The target is bacterial ribosome-binding factor A.

Target sequence: MKAAGIRAVRVGDHIQREIAVLLMRRVRDPRVEGVTVTGVRVSADLRMARVFFSVMGGKEDIRRAQAGLDSARGFIRREMGHHLEMKYVPEIMFVHDASLEMGRHLEQLLDEIGRGGMPDD

Starting binder: SEEERLRRELEEVFKEFFRLLLRHPYKEPAEAARDFYEAIMESGTESMLRERLAMMRRLFKKFERIIAAQ

Structure prediction before any mutation:
């Protein structure tokens, strides 16, 4: 339904802001340092929130961030529920956003061409 | 919808950028642009699409300036 879709988008925006604040101020696990929440998609029934995240670095940094976020999931869900004044607090799933890293990789390749850099043949 | 509009714009920008990248002797940037595009289309919140479309446009302009200087 369109009303449910609009509501899910608004809830997603609220969740994104709340989780960003919680990660900055309340979650003390060092594994989530440097994590950016890049978007939140809430299911139409408002029962599930996919929380997309990005972190600088390679696969090990992604695994570390994922583990830290998953460990903090219960705390994050509970705290955001208090602040969002929601009737039903959705479950949270943390999903890595690969697109930001891929865009940065493309930029690095273009910069190498611009400097006249020669990759190894 | 706005999401659909953003997806269409992203596709248009990607196609033009990719075509230009394919004219360059290095294949890696074209492959990276395709991976970037596909990842954006998979993740797909409206705010993410806006941010990634802006990034794709910026990188396209960057590449145009690079090849114009050569």
């Amino acid at each position: 339904m369109k009303a449910a879709g609009i509501r899910a988008v608004r809830v997603g925006d609220h969740i994104q802001r709340e989780i960003a604040v919680l990660l900055m101020r309340r979650v003390r696990d060092p594994r989530v340092e440097g994590v950016t929440v890049t978007g939140v998609r809430v299911s139409a029934d408002l029962r599930m929130a996919r929380v997309f995240f990005s972190v600088m670095g390679g696969k090990e940094d992604i695994r570390r961030a994922q583990a830290g976020l998953d460990s903090a999931r219960g705390f994050i869900r509970r705290e955001m529920g208090h602040h969002l004044e929601m009737k039903y607090v959705p479950e949270i799933m943390f999903v890595h956003d690969a697109s930001l890293e891929m865009g940065r990789h493309l930029e690095q390749l273009l910069d190498e061409i611009g400097r006249g850099g020669m990759p190894d043949d | 919808s706005e999401e659909e509009r953003l997806r269409r714009e992203l596709e248009e920008v990607f196609k033009e950028f990719f075509r230009l990248l394919l004219r360059h002797p290095y294949k890696e940037p074209a492959e990276a642009a395709r991976d970037f595009y596909e990842a954006i289309m998979e993740s797909g919140t409206e705010s993410m699409l806006r941010e990634r479309l802006a990034m794709m446009r910026r990188l396209f302009k960057k590449f145009e300036r690079i090849i114009a200087a050569q």

Every structure and outcome here reflects how a prediction model sees the interface, and none is a laboratory measurement.

## Variant 1: positions 52 and 63

The binder's arginine 52 goes to serine and phenylalanine 63 to tyrosine. This variant ranks worse than the starting design, which remains the baseline.

On the binder's third helix, Arg52 forms a salt bridge with the target's Asp97, hydrogen bonds to Ser99 and rests against Leu100. Serine is short and uncharged, and only grazes Leu100. Tyr63 still meets the target's Leu110, so the loss at 52 is the likelier cause.

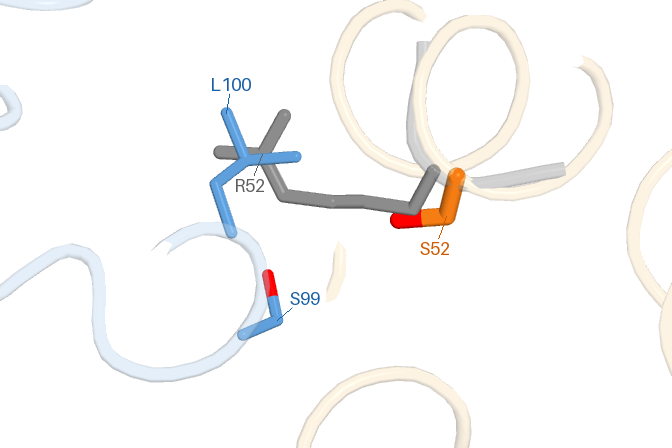
Arginine 52 to serine near the target's Ser99 and Leu100, with the old binder overlaid on the new pose, the old side chain gray, the new one orange and target residues blue. The close-ups each come from a single predicted structure, whose polar contacts are dashed; the text counts only contacts that most of the models share.

## Variant 2: positions 36, 44, 59 and 66

Phenylalanine 36 to tyrosine, glycine 44 to tryptophan, leucine 59 to threonine and isoleucine 66 to valine are together expected to reduce affinity sharply.

Tyr36 keeps its contacts with the target's Ser99, Met102 and Gly103. Trp44 adds packing but gives up glycine's backbone hydrogen bond to the target's Arg41. The smaller Thr59 and Val66 both lose the target's Leu110. Thinner hydrophobic cover there may matter, though no mutation is isolated.

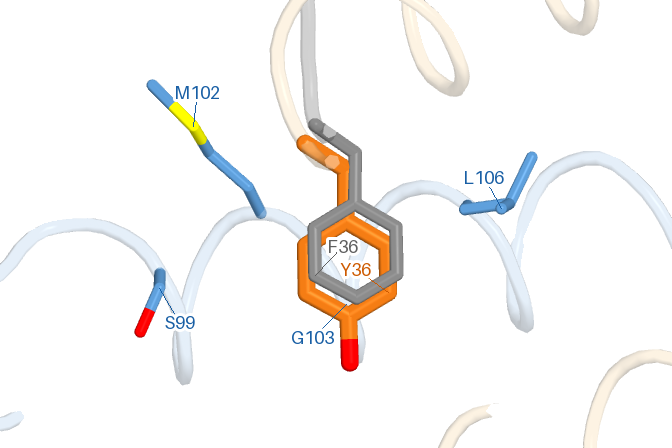
Phenylalanine 36 to tyrosine beside the target's Ser99, Met102, Gly103 and Leu106.

## Variant 3: positions 45 and 55

With threonine 45 changed to glutamate and methionine 55 to glutamine, the binder comes out behind in the prediction.

Thr45, in the loop between the second and third helices, lies against Arg41 and Phe52 on the target's strands. Glutamate loses Phe52 and makes no salt bridge with Arg41, while the binder's nearby Met48 also slips off Phe52. Gln55 only skims the target's Gly103 and Arg104, where methionine sits snugly.

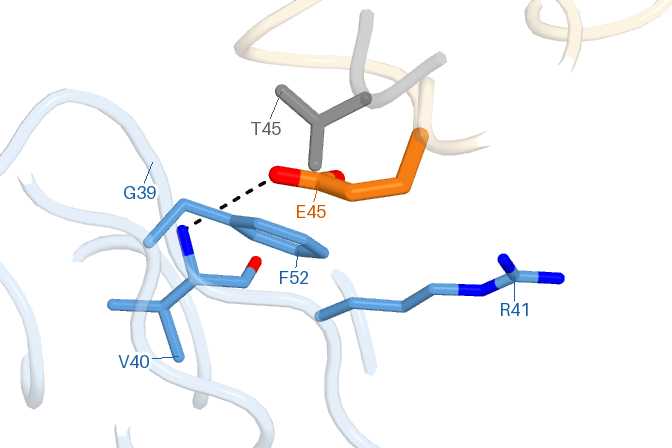
Threonine 45 to glutamate near the target's Gly39, Val40, Arg41 and Phe52.

## Variant 4: positions 40 and 63

Changing isoleucine 40 to proline and phenylalanine 63 to isoleucine is predicted to diminish binding greatly.

The model cannot place this binder with confidence, so there are no new contacts to read. Ile40 only brushes the target's Ser99, but it lies within the second helix, which proline could disrupt by removing a backbone hydrogen bond. Replacing the ring that meets the target's Leu110 may also contribute.

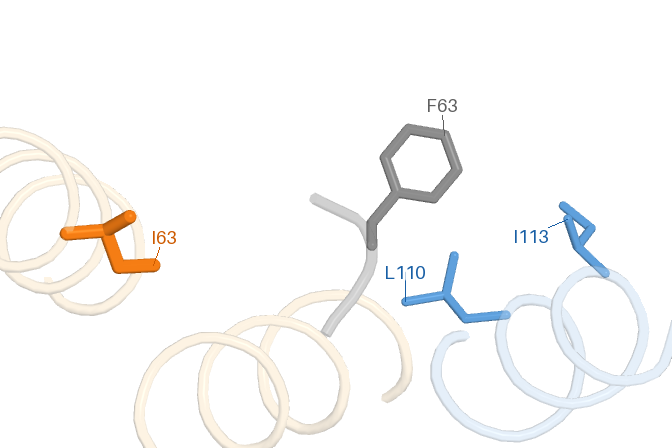
Phenylalanine 63 to isoleucine near the target's Leu110 and Ile113, with the variant overlaid on the baseline pose.

## Variant 5: positions 28 and 48

Glutamate 28 becomes leucine and methionine 48 becomes lysine, and the variant ranks far worse.

Again, no reliable pose emerges. In the baseline, Glu28 hardly reaches the target, whereas Met48 nestles against the target's Thr38, Gly39, Phe52 and Asp97. Burying a charge in that partly nonpolar site is a plausible cause, even with an aspartate nearby.

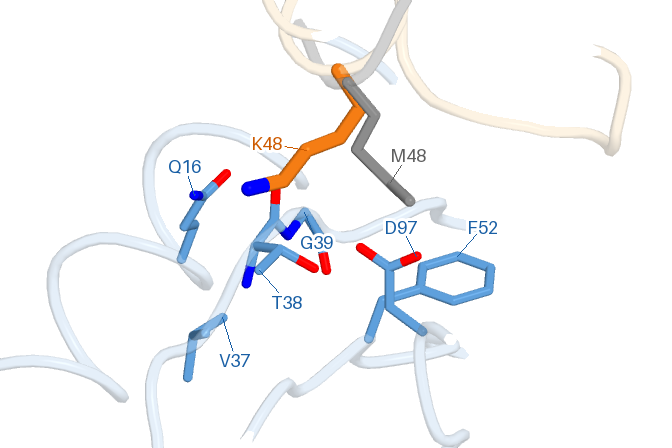
Methionine 48 to lysine, overlaid on the baseline pose, near the target's Thr38, Gly39, Phe52 and Asp97.

## Variant 6: positions 48 and 52

A binder carrying methionine 48 to leucine and arginine 52 to valine is predicted to bind worse.

Leu48 leaves methionine's site on the target's strands and touches Leu100 instead, suggesting that hydrophobicity alone cannot replace a long, flexible chain. Valine, like serine earlier, loses arginine's polar links to the target's Asp97 and Ser99. Either mutation could explain the drop.

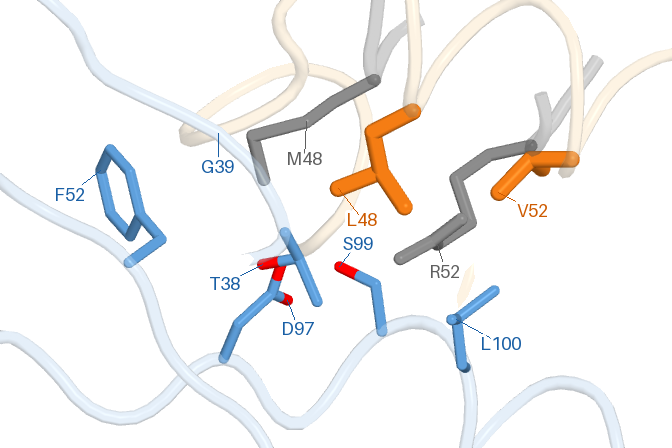
Methionine 48 to leucine and arginine 52 to valine near the target's Gly39, Phe52, Asp97 and Leu100.

## Variant 7: positions 29 and 59

Proline 29 to phenylalanine, paired with leucine 59 to glycine, is expected to reduce affinity.

Near the start of the second helix, Phe29 extends proline's contact with the target's Ile113 to Leu106 and Leu110. Glycine, however, removes the side chain that covers Leu106, Glu107 and Leu110, and it tends to destabilize helices. The binder's Phe17 and Ala32 also lose Leu106, so the new ring may partly displace existing packing.

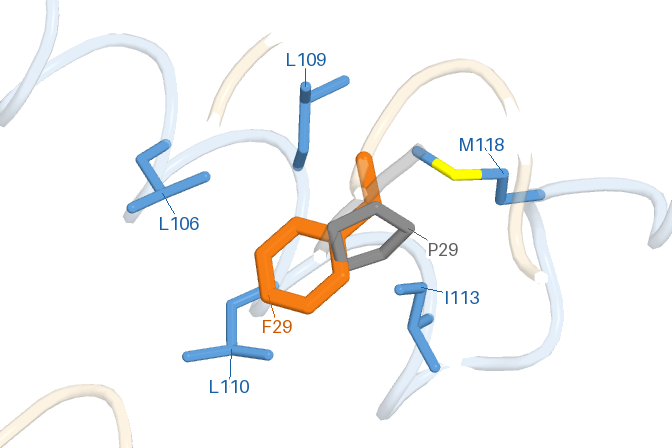
Proline 29 to phenylalanine beside the target's Leu106, Leu110 and Ile113.

## Variant 8: positions 55 and 63

Methionine 55 to histidine and phenylalanine 63 to leucine leave predicted binding about the same, and the baseline is kept.

His55 stays against the target's Gly103 and adds a hydrogen bond to Glu107, although the binder's Arg58 loses its salt bridge to that glutamate. Leu63 makes only glancing contact with the target's Leu110. Gains and losses may cancel, but the ring at 63 appears dispensable here.

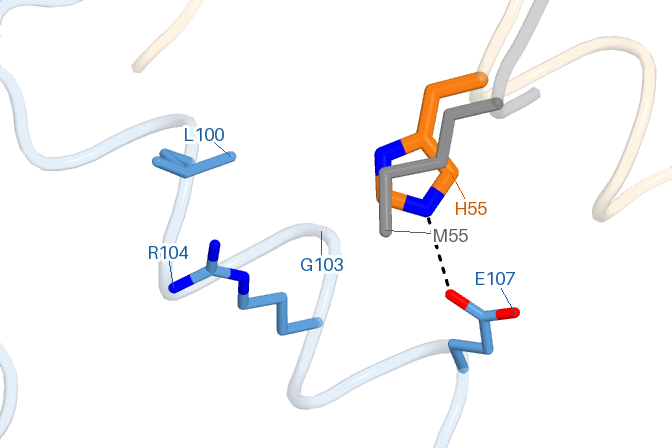
Methionine 55 to histidine near the target's Gly103, Arg104 and Glu107.

## Variant 9: positions 52, 55, 59 and 63

This variant combines arginine 52 to histidine, methionine 55 to asparagine, leucine 59 to tyrosine and phenylalanine 63 to leucine. It ranks level with the baseline and is not adopted.

His52 loses the salt bridge but, unlike serine or valine, still hydrogen bonds to the target's Ser99. Asn55 makes no lasting contact. Tyr59 preserves leucine's packing and adds a hydrogen bond to the backbone of the target's Gly103, possibly offsetting those losses. Leu63 holds on to the target's Leu110.

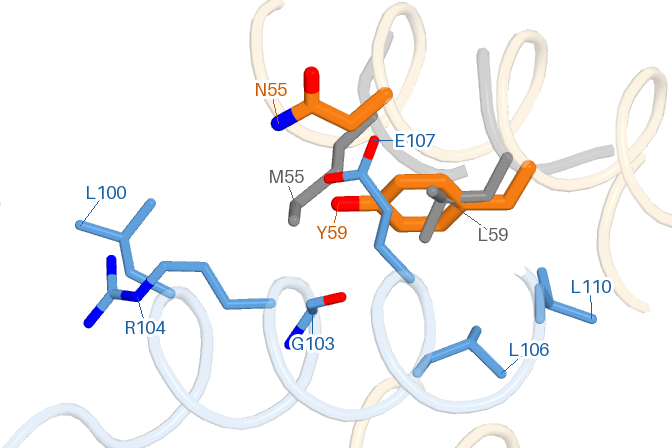
Leucine 59 to tyrosine and methionine 55 to asparagine near the target's Gly103, Leu106, Glu107 and Leu110.

## Variant 10: positions 21, 24, 26 and 43

Leucine 21 goes to alanine, histidine 24 to threonine, tyrosine 26 to histidine and serine 43 to leucine. Expected affinity is essentially unchanged, so the baseline stands.

Ala21 and Thr24 have no stable contact with the target. His26, in the binder's first loop, shifts from the target's Pro119 to Ile113 and Met118, perhaps covering for His24, which had met Ile113. Leu43 touches the target's Phe52 just as serine does. These positions seem tolerant.

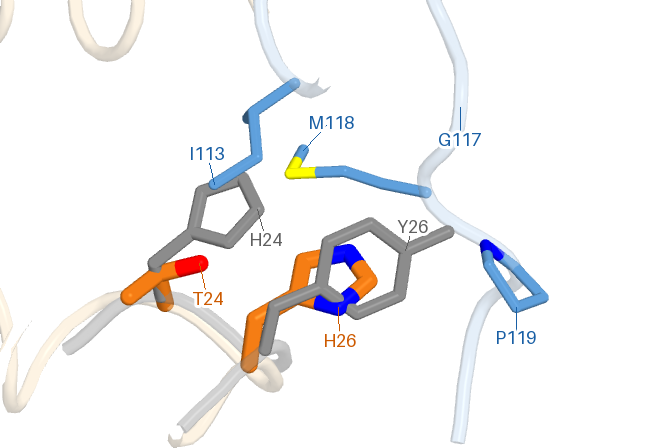
Tyrosine 26 to histidine and histidine 24 to threonine near the target's Ile113, Met118 and Pro119.

## Variant 11: positions 21 and 32

After leucine 21 to glutamate and alanine 32 to serine, the prediction comes out about even, and neither mutation is kept.

Leu21 only grazes the target's Leu110, so little is lost when glutamate fails to reach it. Serine is close to alanine in size and still fits against the target's Leu106.

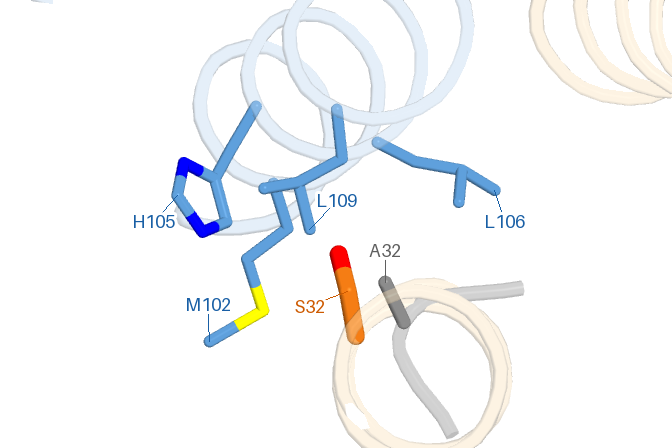
Alanine 32 to serine near the target's Met102, His105, Leu106 and Leu109.

## Variant 12: positions 33 and 63

Alanine 33 to phenylalanine, together with phenylalanine 63 to leucine, ranks about the same, leaving the baseline in place.

Despite its size, Phe33 finds no partner beyond the target's Leu106, which alanine already touches. Leu63 sits loosely by the target's Leu110. Extra bulk at 33 seems to be accommodated without a clear benefit.

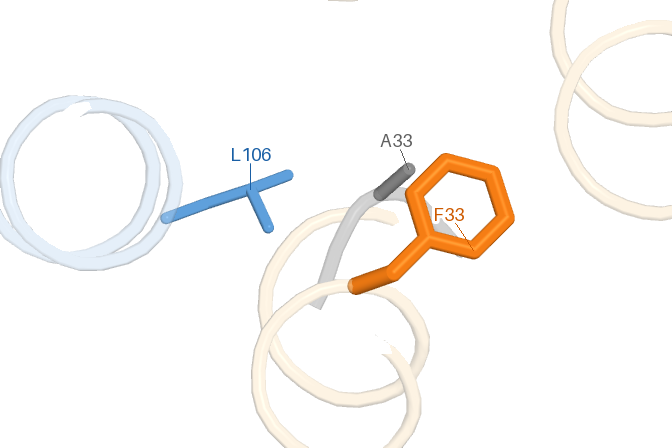
Alanine 33 to phenylalanine beside the target's Leu106.

## Variant 13: positions 36 and 59

Phenylalanine 36 to leucine and leucine 59 to lysine are predicted to diminish binding severely.

Leu36 retains the same partners, though it may fill the space less well. Lys59 gains a salt bridge with the target's Glu107 and a hydrogen bond to the Gly103 backbone, yet loses Leu106 and Leu110. Tyrosine made that hydrogen bond while keeping both leucines, which suggests that polar bonds cannot replace hydrophobic packing at 59.

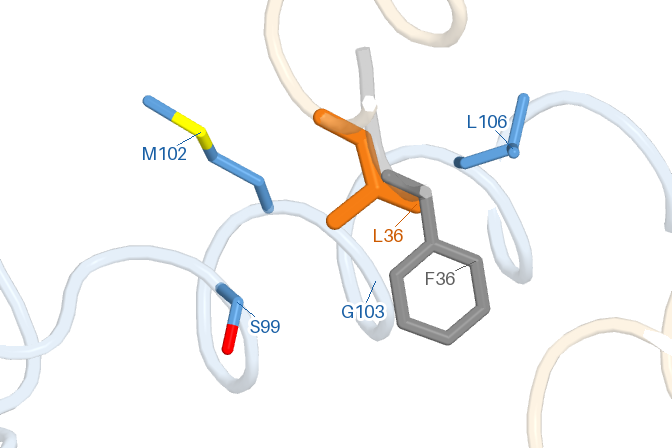
Phenylalanine 36 to leucine beside the target's Ser99, Met102, Gly103 and Leu106.

## Variant 14: positions 45 and 63

With threonine 45 mutated to leucine and phenylalanine 63 to methionine, the design falls far behind in the prediction.

The pose shifts. Leu45 loses the target's Arg41 and Phe52, the binder's Glu3 loses its salt bridge to that arginine, and Met48 leaves Phe52. Met63 barely reaches the target's Leu110, but similarly loose contact was tolerated with leucine, making position 45 the stronger suspect.

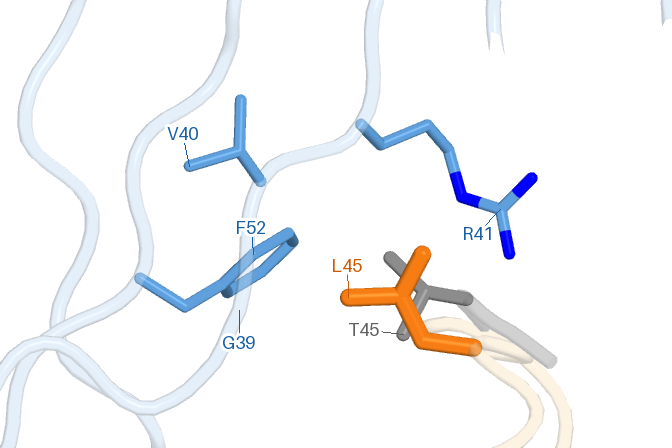
Threonine 45 to leucine near the target's Gly39, Val40, Arg41 and Phe52.

## Variant 15: positions 28 and 29

Glutamate 28 to lysine and proline 29 to valine are together predicted to boost binding, and this variant becomes the baseline.

Lys28 settles against the target's Leu109, which glutamate scarcely touched, probably using the nonpolar stretch of its side chain. Val29 meets the target's Leu110 in place of Ile113, and the binder's Phe17 also reaches Leu110. Better cover of these leucines is a reasonable explanation, though the mutations cannot be credited separately.

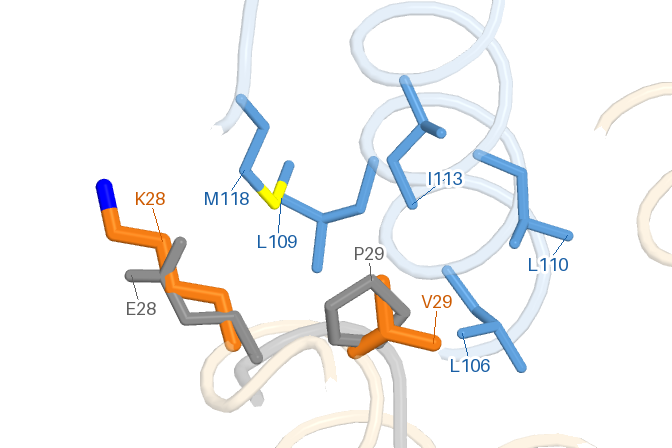
Proline 29 to valine and glutamate 28 to lysine near the target's Leu109, Leu110 and Ile113.

## Variant 16: positions 29 and 45

Valine 29 to phenylalanine and threonine 45 to methionine give a design that is predicted to bind much worse than the new baseline.

Phe29 spreads across the target's Leu106, Leu109, Leu110 and Ile113, but the binder's Lys28 loses Leu109 and Phe17 loses Leu110. In this baseline, Thr45 lies along the target's Gly39, Val40 and Arg41, whereas methionine keeps only Gly39. Both crowding at 29 and a poorer fit at 45 are plausible.

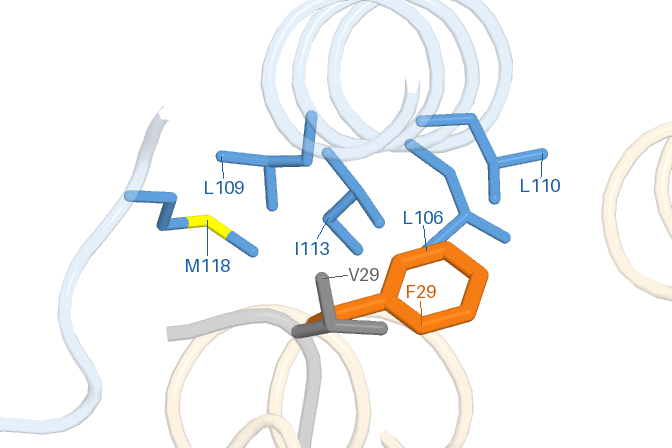
Valine 29 to phenylalanine beside the target's Leu106, Leu109, Leu110 and Ile113.

## Variant 17: positions 45 and 66

Threonine 45 to serine, with isoleucine 66 to valine, ranks worse.

Each mutation trims away a single carbon. Ser45 keeps the target's Arg41 but loses Gly39 and Val40, while Val66 keeps the target's Ile113 and Gly114 but falls short of Leu110. Even conservative substitutions can apparently loosen a close fit.

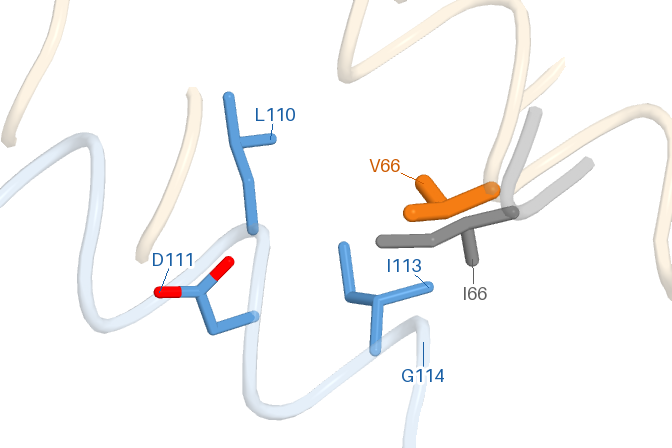
Isoleucine 66 to valine near the target's Leu110, Ile113 and Gly114.

## Variant 18: positions 43, 47, 55 and 58

Serine 43 to leucine, serine 47 to arginine, methionine 55 to arginine and arginine 58 to tyrosine are jointly expected to enhance affinity. All are carried into the baseline.

Ser47 hardly meets the target, but arginine reaches another target helix, forming a salt bridge with Asp13 and a hydrogen bond with Gln16. Arg55 takes over the salt bridge to the target's Glu107 from position 58, where tyrosine now donates a hydrogen bond to it. Leu43 moves from the target's Phe52 to Asp97. The added polar links probably help, although their individual shares are unknown.

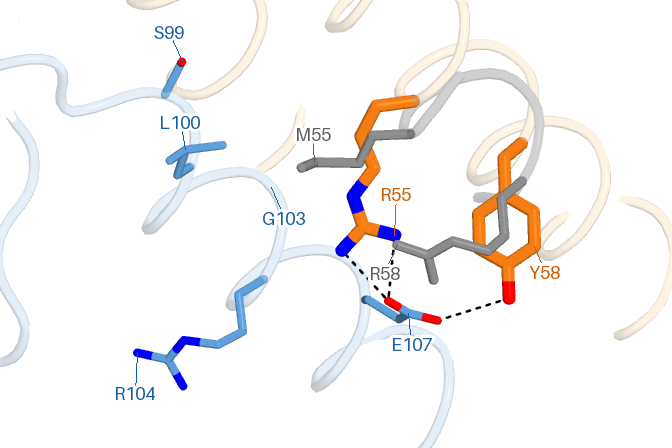
Methionine 55 to arginine and arginine 58 to tyrosine near the target's Gly103, Arg104 and Glu107.

## Variant 19: positions 25 and 67

Proline 25 to glycine and isoleucine 67 to valine make little difference to predicted binding and are not retained.

Either residue at loop position 25 only brushes the target's Asp121, and position 67 stays clear of the interface. Some packing around the target's Leu106, Leu109 and Leu110 rearranges without an evident net effect.

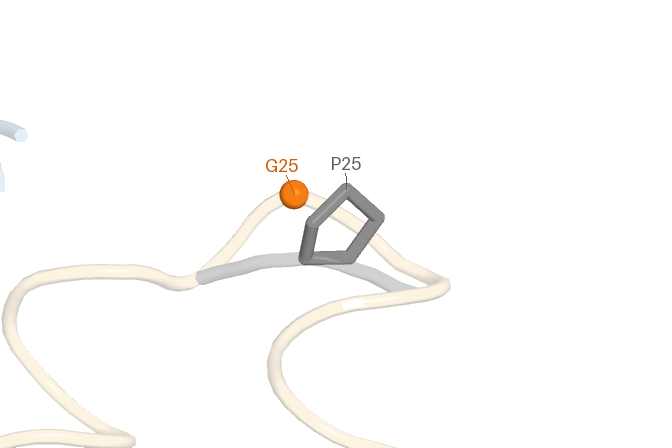
Proline 25 to glycine, with no target residue close enough to be drawn.

## What the target wants from a binder

The best design is variant 18, which ranks better than the start and has a confidently predicted interface. It carries Lys28, Val29, Leu43, Arg47, Arg55 and Tyr58.

Final binder: SEEERLRRELEEVFKEFFRLLLRHPYKKVAEAARDFYEAIMELGTERMLRERLARMRYLFKKFERIIAAQ

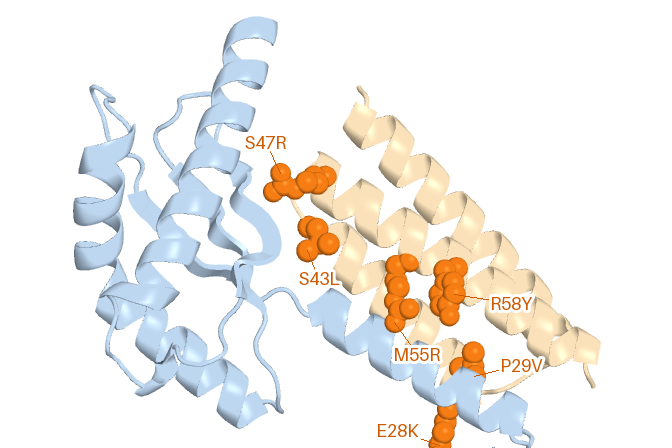
The final complex, with the target pale blue, the binder pale orange and side chains that differ from the start as orange spheres.

Because mutations always came in groups, these preferences are inferences. The predictions favor hydrophobic cover for the target's Leu106, Leu109, Leu110 and Ile113. On the binder, that means a substantial side chain at 59, such as leucine or tyrosine, isoleucine at 66, phenylalanine or leucine at 63, and compact valine at 29 beside Lys28. The binder's Phe36, over the target's Ser99, Met102 and Gly103, is worth keeping, though its replacements always accompanied changes at 59.

Against the target's strands, the predictions favor the original Gly44, Thr45 and Met48. Every variant that replaces one of them ranks worse, whether the new residue is larger, smaller or charged.

Around this packing, they favor long, positively charged side chains facing the target's acids: the binder's Arg47 toward Asp13, Arg52 toward Asp97, Arg55 toward Glu107, and Lys62 toward Glu107 and Asp111. Tyr58 adds a hydrogen bond to Glu107.

The predictions argue against charge at binder positions 48 and 59, short side chains at 52 and 59, valine at 66, phenylalanine at 29 and proline within the second helix.